Designing a minibinder against a dodecin domain

The surface this binder covers is an exposed β-strand, together with the loop that follows it and a neighbouring patch of helix and strand. It belongs to a dodecin domain-containing protein from Actinomycetota, and the binder is an 89-residue miniprotein. All structures and binding effects here are computed predictions, not experimental findings.

Target sequence: MAVEKSIDLTATGSSIEEAVAEAVHRASLTLEGLTSFEIERIEGTIENGEAVYLVLVRISFVIKEQIHE

Starting binder: SNPVDTAIVGLYDKDKGRSIEGELNIYSDDTMKIFFSLDDVKKEGFTVDELKDFADDIFRALLGVKDSEKISVDVYEEDNNLVIELRRV

The predicted pose of the binder on its target:
């Protein structure tokens, strides 16, 4: 029986692209059965003339639930 | 039409002590809109150009549009929102 679940991940970067790529990369190292990625939030923070970006990504994946715990 | 996906976007300028949040609506592989409250834009003192630059960065990052590629950007007001509409050409 296949069960779809989701988790939220945050990642940062010096660009939006870098932050998104980091989130996807970390998910790919941690999870199997990835089905989709959805951006939930994009933040840009400017301090001392420099920008740092943060993204919140919802990652969906499928696990096969085995009988008897 | 209805968006395929939505997200929250926020720009937090600590140097000038101001911030703004908006709603990103994704309609297709080539069209997005970002909505900012006109009241918030006025209160915080963001310029249209600042918000267009942020929207441009988001659009290119999410849709993989290279810096060398042209995009169409339309800015207008609707229902007390500043709307920034971006399209791949």
């Amino acid at each position: 029986m296949a069960v779809e679940k989701s988790i939220d991940l945050t990642a940062t970067g010096s660009s939006i692209e870098e932050a998104v790529a980091e989130a996807v990369h970390r998910a790919s190292l941690t999870l199997e059965g990835l089905t989709s990625f959805e951006i939930e939030r994009i933040e840009g923070t400017i301090e001392n003339g420099e920008a740092v970006y943060l993204v919140l990504v919802r990652i969906s994946f499928v696990i096969k639930e085995q009988i008897h715990e | 039409s209805n968006p395929v996906d939505t997200a929250i976007v926020g720009l937090y300028d600590k140097d000038k002590g101001r911030s703004i949040e908006g709603e990103l609506n994704i309609y297709s592989d080539d069209t997005m809109k970002i909505f900012f409250s006109l009241d918030d834009v006025k209160k915080e003192g963001f310029t249209v150009d600042e918000l267009k630059d942020f929207a441009d960065d988001i659009f290119r990052a999410l849709l993989g549009v290279k810096d060398s590629e042209k995009i169409s950007v339309d800015v207008y007001e609707e229902d007390n929102n500043l709307v920034i509409e971006l399209r791949r050409v």

The binder's first strand pairs through backbone hydrogen bonds with the target strand running from Glu38 to Glu47, while its second helix lies against target Ile16, Ile39 and Ile42. Each round changes binder residues in the best design so far and is judged against that design.

What does Tyr12Val do in the binder's pairing strand? It is predicted to be severely damaging. Tyr12 hydrogen-bonds to target Arg41, rests on Glu43 and pairs its backbone with Gly44 and Ile46. Valine suits strands but cannot make the side-chain bond, which may matter in this design. The variant has no reliable bound position, so the cause is uncertain.

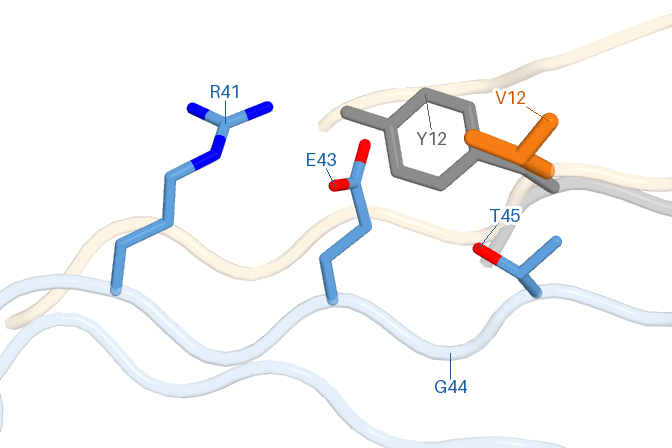
Tyr12Val near target Arg41, Glu43, Gly44 and Thr45, with the old side chain gray, the new one orange and target residues blue. In every panel, a dashed line is a polar contact in that particular model; the description keeps to bonds found in a majority of the models.

How does Ala7Glu/Tyr12Phe fare in the same strand? The pair is predicted to be very damaging, and the binder finds no dependable placement. Ala7 sits against target Glu40, where another acid could be repelled, and phenylalanine lacks the hydroxyl that tyrosine can offer Arg41. Either change could be responsible.

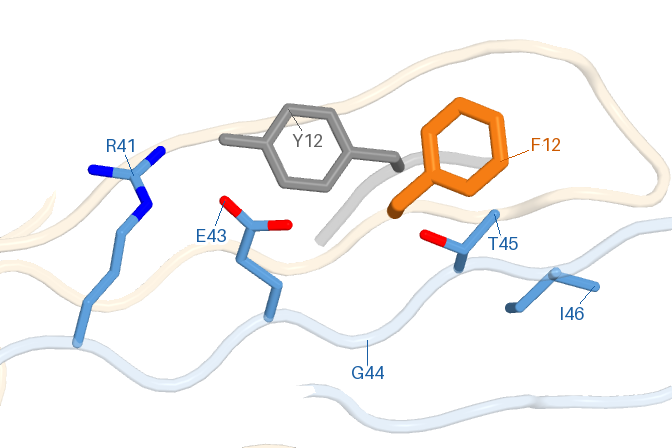
Tyr12Phe, overlaid on the earlier design's pose, near target Arg41, Glu43 and Thr45.

What about Lys14Pro/Asp15Glu, in the loop after that strand? These changes are predicted to be highly damaging. Lys14 makes a salt bridge to target Glu47 and a backbone bond to Ile46, whereas proline, with neither a charge nor a backbone NH, only leans on Thr45. Asp15 bonds to the backbone of target Asn48 and Gly49, but the longer glutamate holds no lasting contact. A new bond from binder Asp57 to target Tyr53 apparently does not compensate.

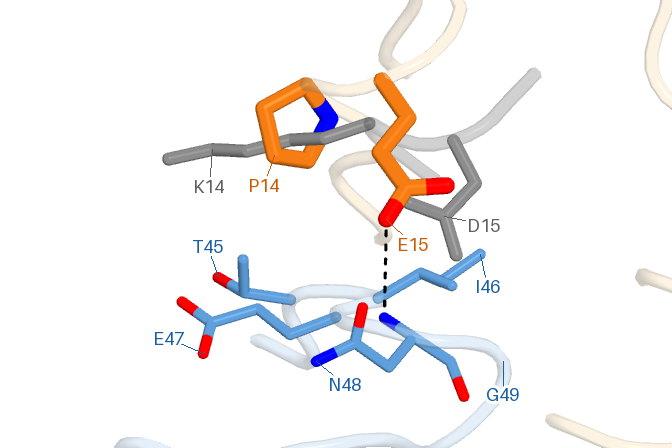
Lys14Pro/Asp15Glu beside target Thr45, Ile46, Glu47, Asn48 and Gly49.

What happens with Ala7Lys? This change is predicted to be severely damaging. A positive side chain looks suitable where alanine touches target Glu40, yet the model cannot place the variant with confidence. The contacts offer no explanation, and the starting design still stands.

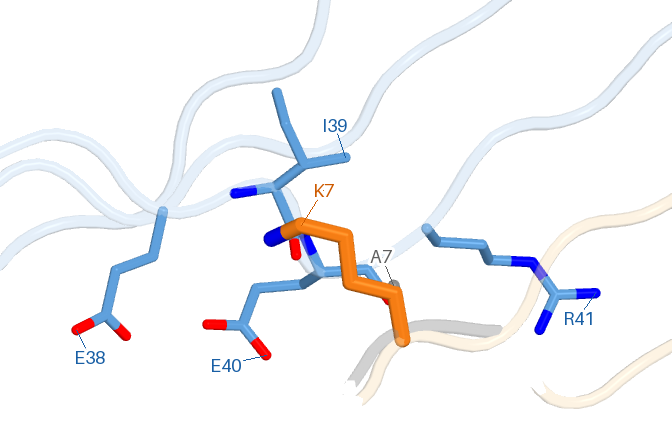
Ala7Lys, overlaid on the earlier design's pose, near target Glu38, Ile39 and Glu40.

And Ile8Glu, one position along? It is predicted to be advantageous, and it is carried forward. Ile8 merely rests against target Arg41, while glutamate forms a salt bridge with it and keeps the backbone bonds to Glu40 and Ile42. The gain probably comes from giving this positive residue, on an otherwise acidic strand, a complementary neighbour.

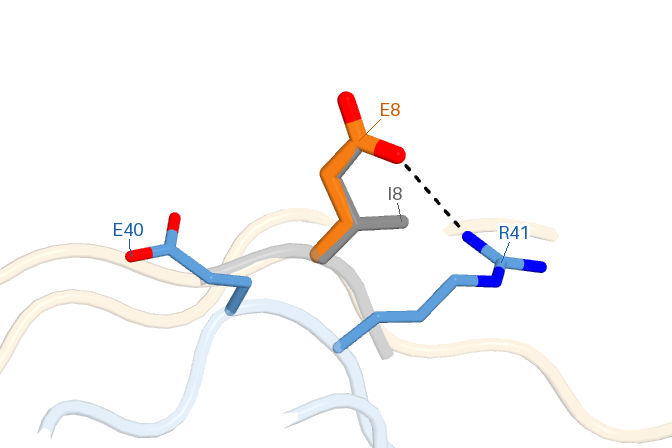
Ile8Glu beside target Glu40 and Arg41.

What does Ala61Gln do in the binder's second helix? It is predicted to be tolerated, with no clear gain, and is not kept. Alanine touches target Ile16 and Glu17. Glutamine stays against Ile16 and hydrogen-bonds to its backbone and to Tyr53, and binder Leu62 also reaches Ile16. However, binder Leu11, Asp13 and Ile58 lose packing, which may cancel the benefit.

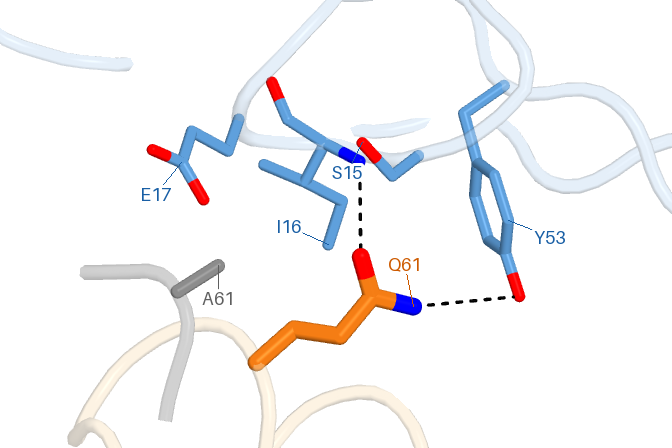
Ala61Gln among target Ser15, Ile16, Glu17 and Tyr53.

How does the pairing strand respond to Leu11Val? The change is predicted to be very damaging. Leucine lies against target Gly44, but the shorter valine only grazes Gly44 and Ile46, and binder Tyr12 loses contact with Thr45. Glycine has no side chain, so the binder may need a longer one to fill the space above it.

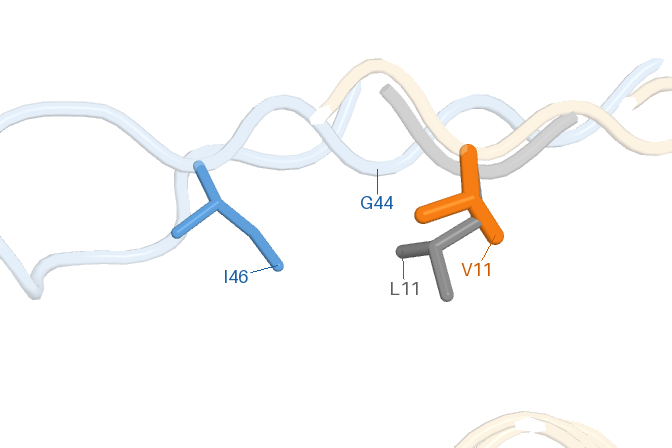
Leu11Val near target Gly44 and Ile46.

What if Tyr12Val/Ala61Gln are made together? The combination is predicted to be advantageous, and both changes stay. Val12 gives up the bond to target Arg41 but keeps the packing on Glu43 and Thr45 and the backbone pairing. Gln61 again bonds to Ile16 and Tyr53, though binder Ala7, Leu11 and Asp13 lose some packing. Why is valine acceptable now? Perhaps Glu8, by engaging Arg41, makes tyrosine dispensable, but help from Gln61 cannot be ruled out.

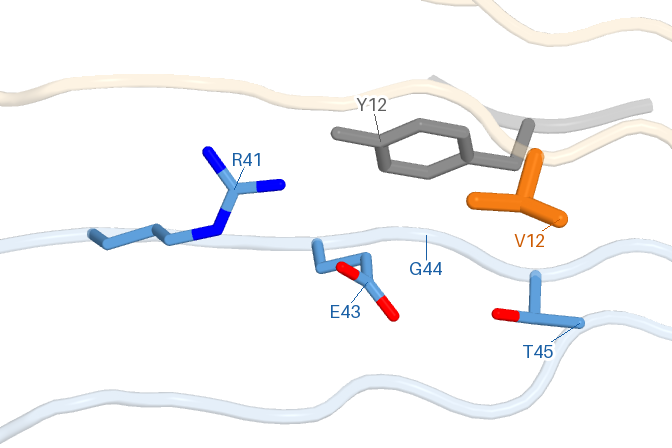
Tyr12Val beside target Arg41, Glu43, Gly44 and Thr45.

What follows from Lys14Thr/Leu62Pro, in the loop and helix? The pair is predicted to be highly damaging. Threonine keeps the backbone bond to target Ile46 but loses lysine's packing on Thr45 and Glu47. Proline retains leucine's contact with Ile16 but not with Ile42, and binder Gln61 loses its Ile16 packing and Tyr53 bond. Proline may distort the helix, though the blame cannot be divided.

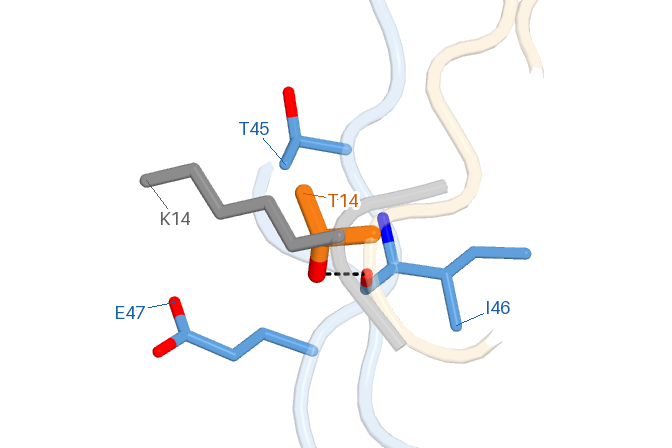
Lys14Thr near target Thr45, Ile46 and Glu47.

How does Ala7Pro/Val12Pro affect the strand? It is predicted to be severely damaging, leaving no trustworthy bound arrangement. Ala7 hardly contacts the target by now, but Val12 pairs with target Gly44 and Ile46. Proline cannot donate a backbone hydrogen bond and fits strands poorly, so disrupted pairing is a likely cause.

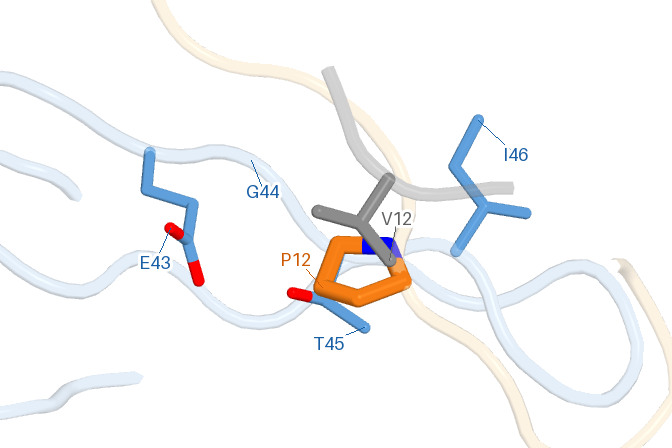
Val12Pro, overlaid on the earlier design's pose, near target Glu43, Gly44, Thr45 and Ile46.

What does Ala7Lys/Asp57Ala bring? This pair is predicted to be advantageous and joins the best design so far. Where alanine only brushes the target, Lys7 forms a salt bridge with Glu38, lies against Ile39 and bonds to its backbone. In the helix, Ala57 gives up aspartate's bond to target Tyr53, and binder Gln61 now packs on that ring. Lysine alone is damaging in the starting design, so any benefit seems to depend on Ala57 or on the changes kept since.

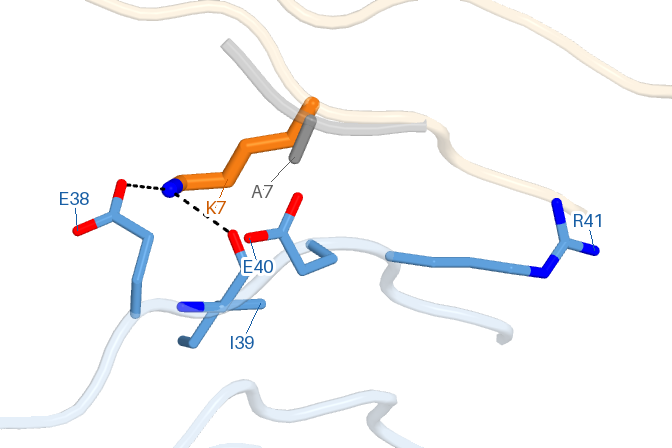
Ala7Lys beside target Glu38, Ile39, Glu40 and Arg41.

What about Asp15Asn in the loop? It is predicted to be tolerated, without earning a place. Aspartate touches target Glu47 and bonds to the backbone of Asn48 and Gly49, while asparagine bonds only to Asn48. The similar outcome suggests that a short polar side chain serves here without a charge.

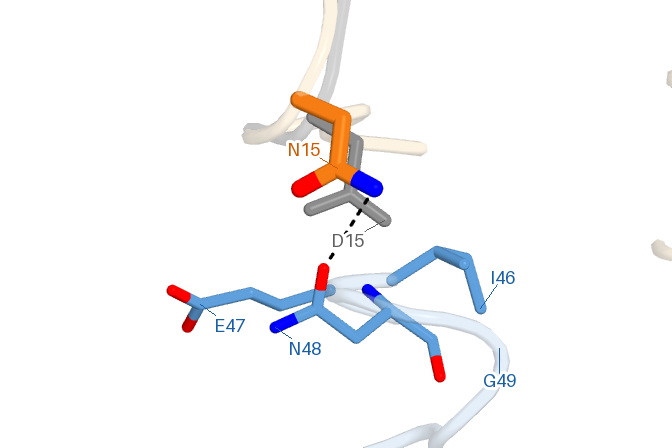
Asp15Asn near target Glu47, Asn48 and Gly49.

How does Asp5Glu fare, early in the strand? This too is predicted to be tolerated, and Asp5 remains. Either acid sits close to the like charge of target Glu38, so the mismatch persists. Binder Lys7 loses its salt bridge to Glu38 at no evident cost, which argues against that bridge being essential.

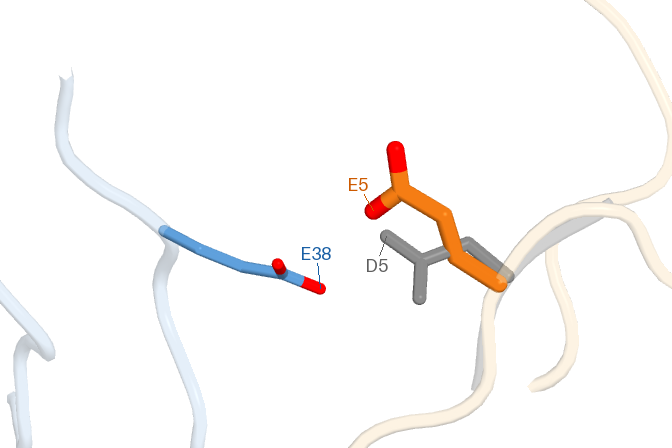
Asp5Glu near target Glu38.

What does Phe54Ser/Leu62Phe do to the second helix? It is predicted to be very damaging, and no convincing complex emerges. Phe54 only skims target Gly44, but a small polar replacement could weaken the binder's own core. Leu62 fits against target Ile16 and Ile42, where a rigid ring might crowd the interface. Neither possibility is tested alone.

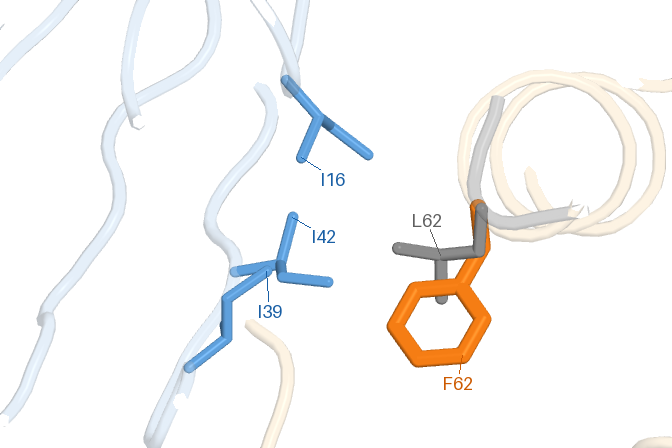
Leu62Phe, overlaid on the earlier design's pose, near target Ile16, Ile39 and Ile42.

And Leu11Phe in the pairing strand? It is predicted to be tolerated, so leucine stays. Both side chains lie against target Ile46. Taken with the valine result, this suggests that position 11 needs hydrophobic reach and has room for a ring.

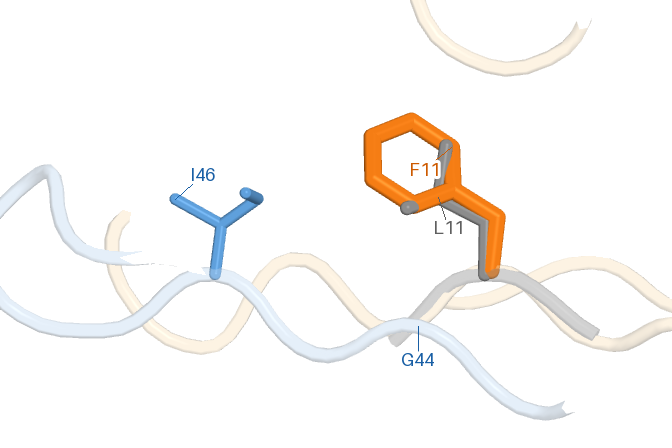
Leu11Phe near target Gly44 and Ile46.

What comes of Gly10Lys/Gln61Asn, in the strand and helix? Together they are predicted to be highly damaging. Lys10 keeps glycine's backbone bonds to target Ile42 and Gly44 and touches Glu43, but brings a positive charge close to Arg41. The shorter Asn61 still holds Ile16 yet no longer reaches Tyr53, and binder Leu62 slips off Ile16. Repulsion and lost reach could both contribute.

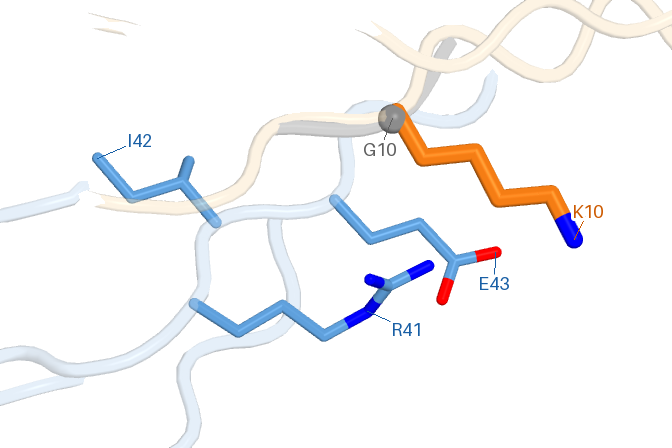
Gly10Lys beside target Arg41, Ile42 and Glu43.

How does the strand take Asp5Tyr/Asp13Gln? The pair is predicted to be damaging. Tyr5 removes the like charge near target Glu38 but scarcely touches it, and position 13 remains marginal to Ile46. Binder Val9 and Ile58 gain packing on target Ile42 and Tyr53 respectively, while Lys7 loses its salt bridge and Asp15 its bond to Gly49. Comparable losses are tolerated in earlier rounds, so the contacts do not fully explain this result.

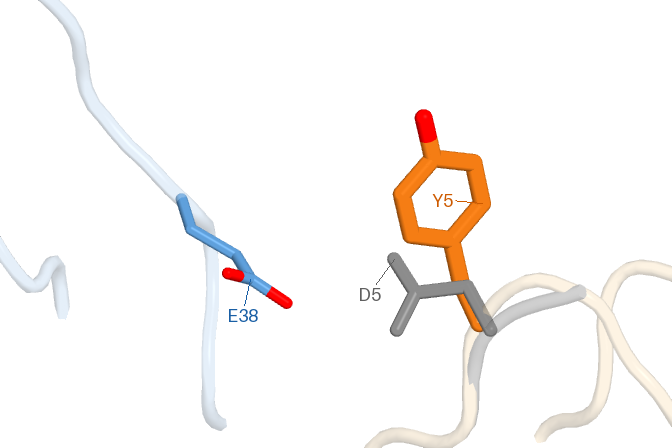
Asp5Tyr near target Glu38.

What happens with Lys7Ala/Asp15Glu? It is predicted to be damaging. Alanine gives up lysine's hold on target Glu38 and Ile39. Glu15 bonds to the backbone of Asn48 but loses Gly49 and Glu47, and binder Lys14 loses its packing and salt bridge with Glu47. Both ends of the paired strand appear to loosen, so neither change can be singled out.

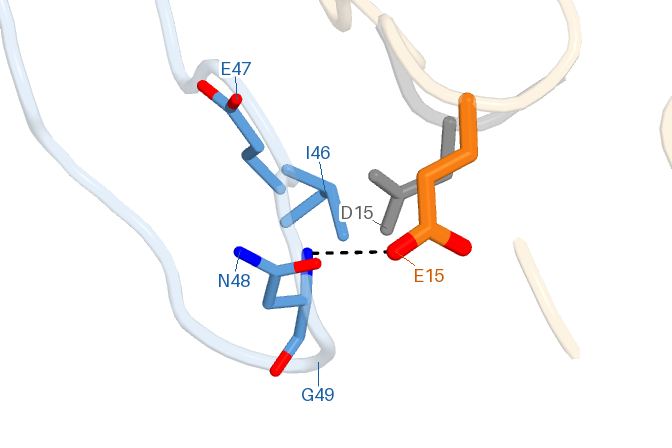
Asp15Glu near target Ile46, Glu47, Asn48 and Gly49.

The best design overall carries Ala7Lys/Ile8Glu/Tyr12Val/Asp57Ala/Ala61Gln. It is predicted to be far better than the start, with a confidently modelled interface.

Final binder: SNPVDTKEVGLVDKDKGRSIEGELNIYSDDTMKIFFSLDDVKKEGFTVDELKDFADAIFRQLLGVKDSEKISVDVYEEDNNLVIELRRV

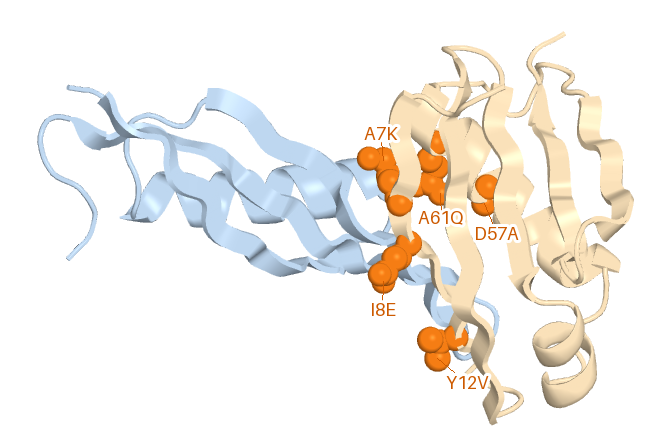
The whole final complex, with the target pale blue, the binder pale orange and side chains that differ from the start as orange spheres.

So what does this target want? The predictions favor a strand whose backbone, at binder positions 8, 10, 12 and 14, pairs with target Glu40, Ile42, Gly44 and Ile46. Its charges should complement the target's: Glu8, alongside Glu21, for Arg41, Lys14 for Glu47 and, in the improved design, Lys7 for Glu38. They also favor leucine or phenylalanine at 11 against Ile46 and a short polar residue at 15 for the target loop. Valine suits position 12 in the company of Glu8 and Gln61. In the helix, Ile58 and Leu62 supply hydrophobic cover for target Ile42, Leu62 also meets Ile16, and Gln61 spans Ile16 and Tyr53, with a small Ala57 nearby.

The predictions disfavor a shorter side chain at 11. With less certainty, since these come in pairs, they also disfavor proline in the contacting strand, loop or helix, a positive charge beside Arg41, glutamate at 15, and disturbing Phe54 and Leu62. Above all, they favor judging each side chain in context, because a change that is damaging in one design can belong to an advantageous combination in another.